The target, 5-hydroxyisourate hydrolase: MNDLRSPITTHVLDTALGCPAAGVPVTLYSVSGVDLDAGEPTWELLGKGTTNADGRVTDLIKPGSLSAGVHRIRFDTAVYFEQVETPEFFYPWAEIVFLVSETSAHYHVPLLLNPFGYSTYRGS

The starting nanobody: EVQLVESGGRLVRTGGSLRLSCAASGDVDKIVLMGWFRQAPGKEREVVAEIMPPNGRAWHADFVKGRFTISRDNAKNTVYLQMNSLKPEDTAVYYCAAVTLTPNNVAMEHWGQGTQVTVSS

Nothing here has been assayed: all structures and effects on binding are computed predictions. Numbering is sequential along each chain, and residues are the binder's unless marked as the target's.

The site combines strands and loops. CDR2 meets target Leu13, Gly18, Cys19 and Pro20, along with the charged target Asp54 and Arg56. CDR3 covers target Leu112, Ser119 and Tyr121 and reaches the target's terminal Ser124.

## Design 1: positions 50 and 59

The predicted outcome of p.Glu50Trp with p.Trp59Arg is a large loss of target engagement. Originally, Glu50 forms a salt bridge with target Arg56, and Trp59 rests against target Pro20 and Asp54. The variant cannot be placed reliably, perhaps because it removes a negative charge and adds a positive one near that arginine. The starting nanobody remains the current lead.

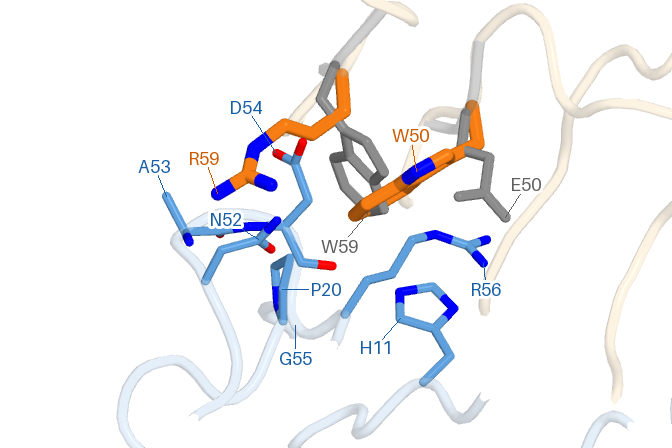
Replacements p.Glu50Trp and p.Trp59Arg overlaid on the earlier pose, with old side chains gray, new ones orange and target residues, including Pro20, Asp54 and Arg56, blue. Dashes in these pictures mark polar contacts in a single prediction; only those that persist from model to model count as bonds in the text.

## Design 2: positions 57 and 108

In the p.Arg57Tyr, p.Met108Ser variant, predicted recognition is better. Arg57 only grazes target Pro20, whereas Tyr57 packs against it and hydrogen-bonds to target Asp54. Neither residue at 108 makes steady contact, so the tyrosine is the likelier contributor, though it is not tested alone and contacts also shift elsewhere. Both replacements carry forward.

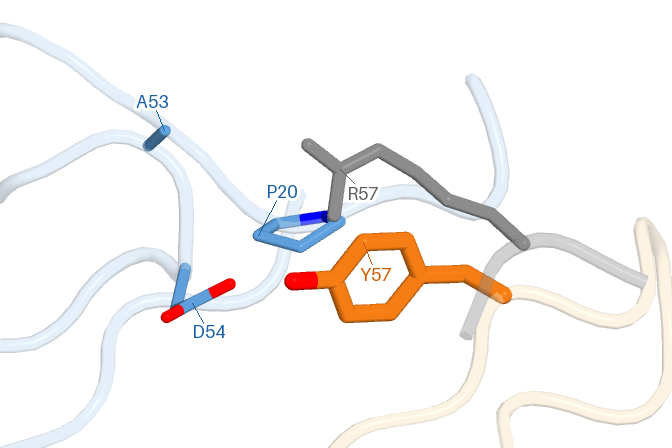
Replacement p.Arg57Tyr beside target Pro20, Ala53 and Asp54.

## Design 3: positions 30 and 52

With p.Lys30Ser and p.Met52Phe, the modelled interaction is greatly reinforced. Phe52 keeps methionine's contacts with target Leu13, Gly18 and Cys19 and adds target Pro20, while position 30 has no stable contact before or after. A rigid ring plausibly covers this nonpolar patch better than a flexible chain. Both replacements join the current lead.

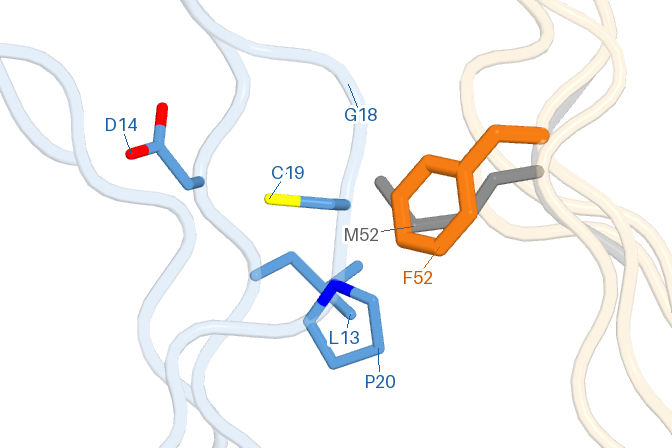
Replacement p.Met52Phe among target Leu13, Gly18, Cys19 and Pro20.

## Design 4: positions 55 and 107

Pairing p.Asn55Val with p.Ala107Tyr gives a steep predicted regression from the current lead. In the lead, Asn55 hydrogen-bonds to the backbone of target Leu17 and Gly18, and Ala107 sits against target Tyr121. Valine's side chain cannot make those bonds, and tyrosine may be too large, but the variant has no dependable pose to check either idea against.

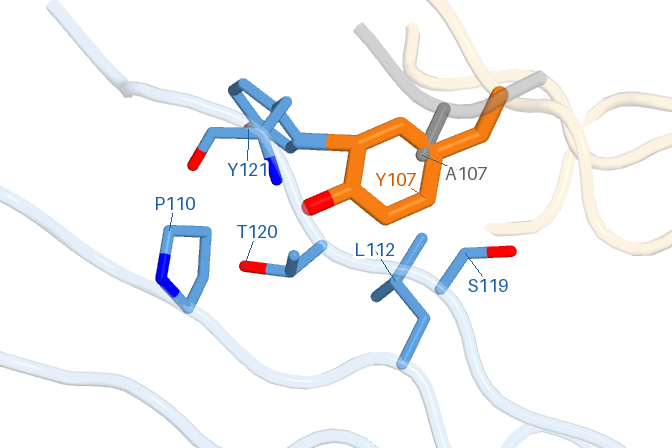
Replacement p.Ala107Tyr near target Leu112, Ser119 and Tyr121.

## Design 5: positions 101 and 104

Together, p.Leu101Ile and p.Asn104Tyr are predicted to be roughly binding-neutral. Isoleucine preserves leucine's hydrophobic contact with target Leu112, and neither residue at 104 engages the target consistently. Neither replacement is kept.

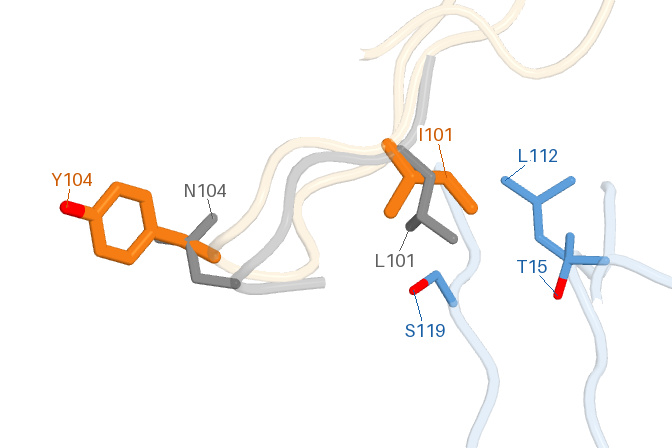
Replacements p.Leu101Ile and p.Asn104Tyr with target Thr15, Leu112 and Ser119.

## Design 6: positions 52 and 57

The computed result of p.Phe52Arg with p.Tyr57Phe is a large loss of engagement. Both original rings touch target Cys19 and Pro20, while the variant's placement is uncertain. Putting a charge on that nonpolar surface seems costlier than removing a hydroxyl, although this pair cannot separate the two.

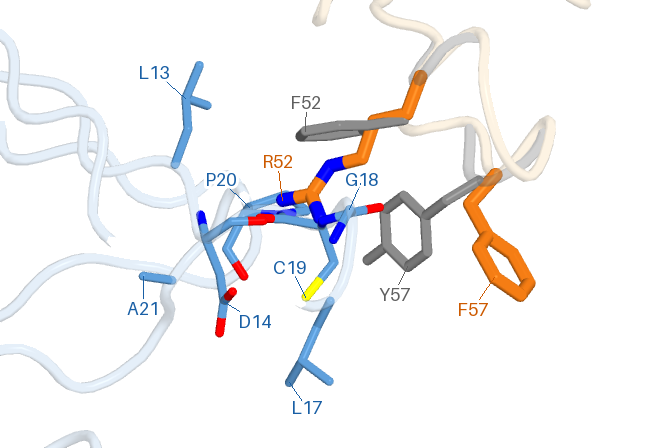
Replacements p.Phe52Arg and p.Tyr57Phe overlaid on the earlier pose, near target Leu13, Cys19 and Pro20.

## Design 7: position 54

In the p.Pro54Ile variant, modelled recognition is better. Proline makes no lasting contact and isoleucine merely brushes target Gly18, so the contacts do little to explain the gain. The replacement enters the current lead.

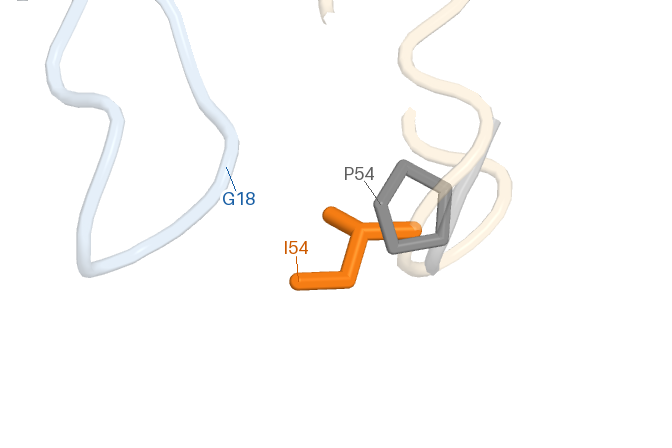
Replacement p.Pro54Ile beside target Gly18.

## Design 8: positions 59 and 109

Due to p.Trp59Asn and p.Glu109Trp, the predicted interaction is severely undermined. In the lead, Trp59 leans on target Asp54, while Glu109 hydrogen-bonds to target Tyr121 and Ser124 and touches target Gly123. No convincing pose emerges; reduced packing at 59, disrupted bonds at 109, or both could be responsible.

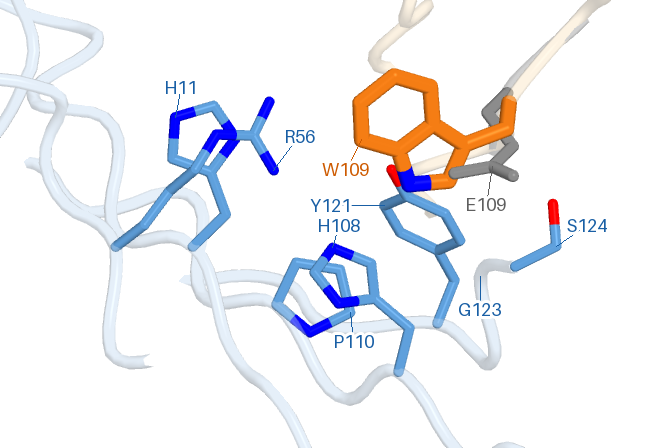
Replacement p.Glu109Trp overlaid on the earlier pose, near target Tyr121, Gly123 and Ser124.

## Design 9: positions 52 and 109

With p.Phe52Ile and p.Glu109Tyr, expected binding falls far below the current lead's. The complex is too uncertain to assign contacts. Isoleucine may cover less of the patch around target Leu13 than phenylalanine, and bulky, neutral tyrosine may not reproduce glutamate's bonds to the target's tail.

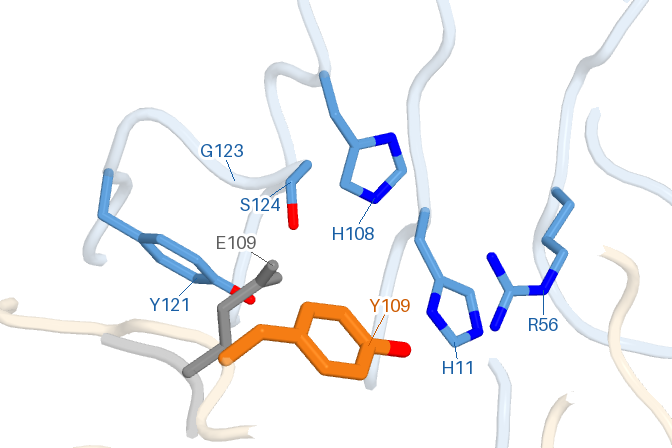
Replacement p.Glu109Tyr overlaid on the earlier pose, near target Tyr121, Gly123 and Ser124.

## Design 10: positions 52 and 109

The combination of p.Phe52His and p.Glu109Val is a large predicted loss for binding, again without a reliable pose. Histidine keeps a ring but is more polar, and valine has no hydrogen-bonding side chain. All the Glu109 variants fare badly, though each also changes another contact residue.

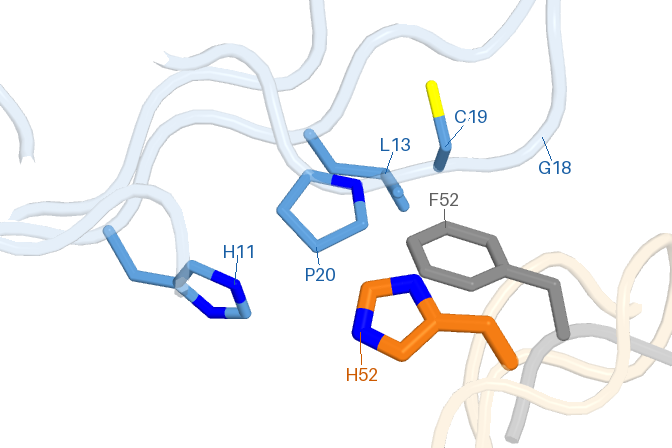
Replacement p.Phe52His among target Leu13, Gly18, Cys19 and Pro20.

## Design 11: positions 33 and 54

The modelled outcome of p.Leu33Phe with p.Ile54Lys is a loss of engagement. Phe33 retains target Leu13 and adds target His11, but Lys54 gives up the light touch on target Gly18, and Val47 parts from target Arg56. An added contact does not guarantee a better design.

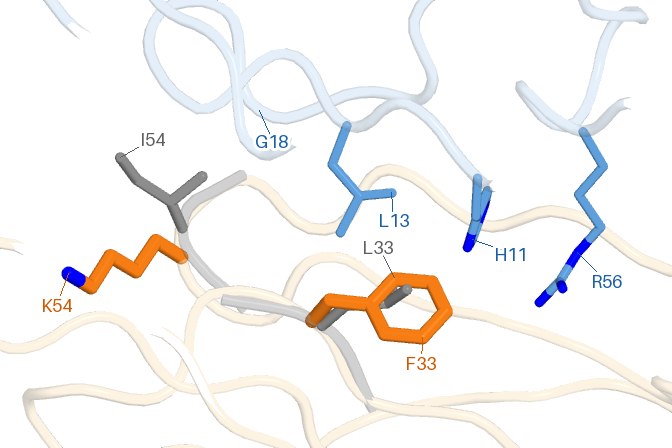
Replacements p.Leu33Phe and p.Ile54Lys with target His11, Leu13, Gly18 and Arg56.

## Design 12: positions 101 and 105

In the p.Leu101Thr, p.Asn105Arg variant, predicted recognition is poorer. Thr101 still meets target Leu112. Arg105 keeps the backbone hydrogen bond to target Ser119 but lacks asparagine's further bonds to target Tyr118 and Ser119. Threonine's smaller nonpolar surface, or arginine's bulk and charge, may account for the decline.

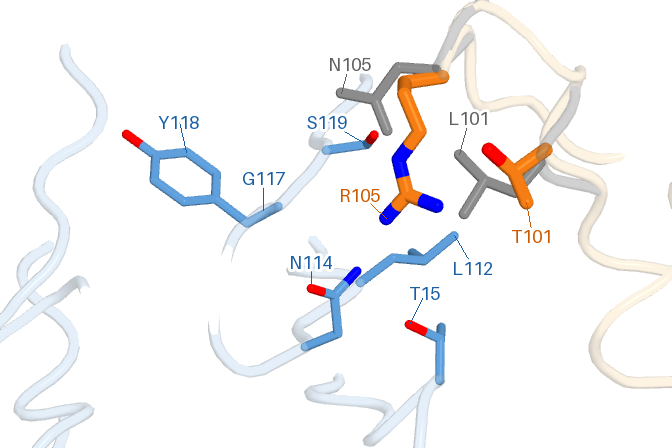
Replacements p.Leu101Thr and p.Asn105Arg near target Leu112, Tyr118 and Ser119.

## Design 13: position 50

Due to p.Glu50Thr alone, the computed interaction is greatly weakened, leaving no trustworthy pose. Short, neutral threonine cannot replace the salt bridge to target Arg56. That pairing apparently outweighs any repulsion between Glu50 and nearby target Asp54, which also fits design 1.

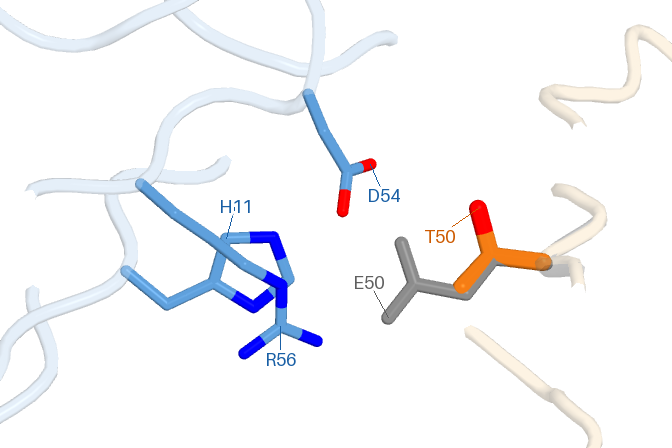
Replacement p.Glu50Thr overlaid on the earlier pose, near target His11, Asp54 and Arg56.

## Design 14: positions 105 and 108

Combining p.Asn105Gly and p.Ser108Thr leaves predicted binding about level with the current lead. Gly105 retains only the backbone bond to target Ser119. Position 108 still skims target Tyr121, to which Glu109 loses a hydrogen bond. Asparagine's side-chain bonds therefore look dispensable, and their loss is unlikely to explain design 12 by itself. The lead is unchanged.

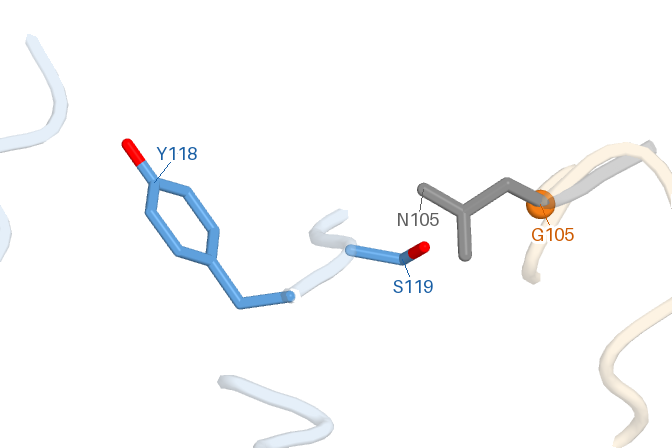
Replacement p.Asn105Gly beside target Tyr118 and Ser119.

## Design 15: positions 33 and 57

Together, p.Leu33Pro and p.Tyr57Phe are about neutral for modelled binding. Pro33 maintains contact with target Leu13, and Phe57 with target Cys19 and Pro20; extra packing elsewhere brings no clear benefit. The tyrosine hydroxyl seems unnecessary, pointing to Arg52 as the likelier problem in design 6. Neither replacement is kept.

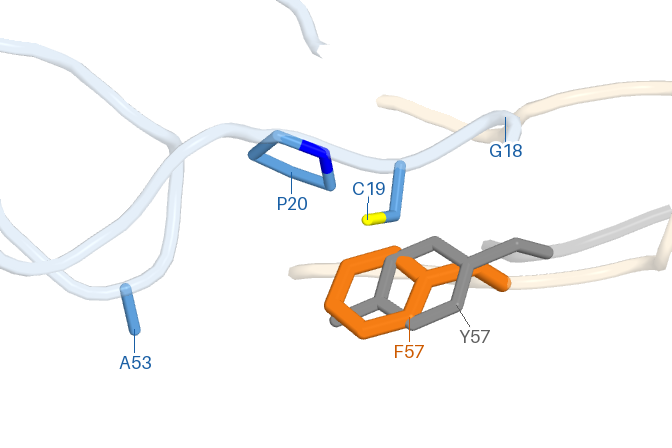
Replacement p.Tyr57Phe near target Gly18, Cys19, Pro20 and Ala53.

## What the target wants

Design 7 is the best overall, with predicted binding far better than the start's and a confidently modelled interface. It carries p.Lys30Ser, p.Met52Phe, p.Pro54Ile, p.Arg57Tyr and p.Met108Ser.

Its sequence: EVQLVESGGRLVRTGGSLRLSCAASGDVDSIVLMGWFRQAPGKEREVVAEIFPINGYAWHADFVKGRFTISRDNAKNTVYLQMNSLKPEDTAVYYCAAVTLTPNNVASEHWGQGTQVTVSS

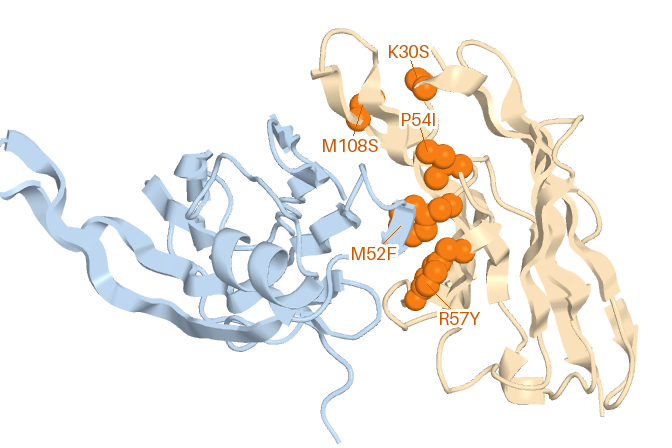
The final complex, with the target pale blue, the binder pale orange and side chains differing from the start as orange spheres.

The predictions favor a CDR2 with glutamate at 50 for target Arg56, phenylalanine at 52 for the nonpolar patch around target Leu13, isoleucine over proline at 54, and an aromatic ring at 57 against target Pro20. In CDR3, they favor leucine or isoleucine at 101 against target Leu112, and glutamate at 109 to hydrogen-bond with the target's tail. They also support retaining polar Asn55, aromatic Trp59 and small Ala107. Only positions 50 and 54 are tested singly; the other preferences are inferred from pairs.

Proline at 33 and glycine at 105 appear tolerated, whereas bulkier residues there occur in poorer designs. Above all, the predictions argue against removing the carboxylate at 50 or 109, or putting a charged or polar side chain at 52.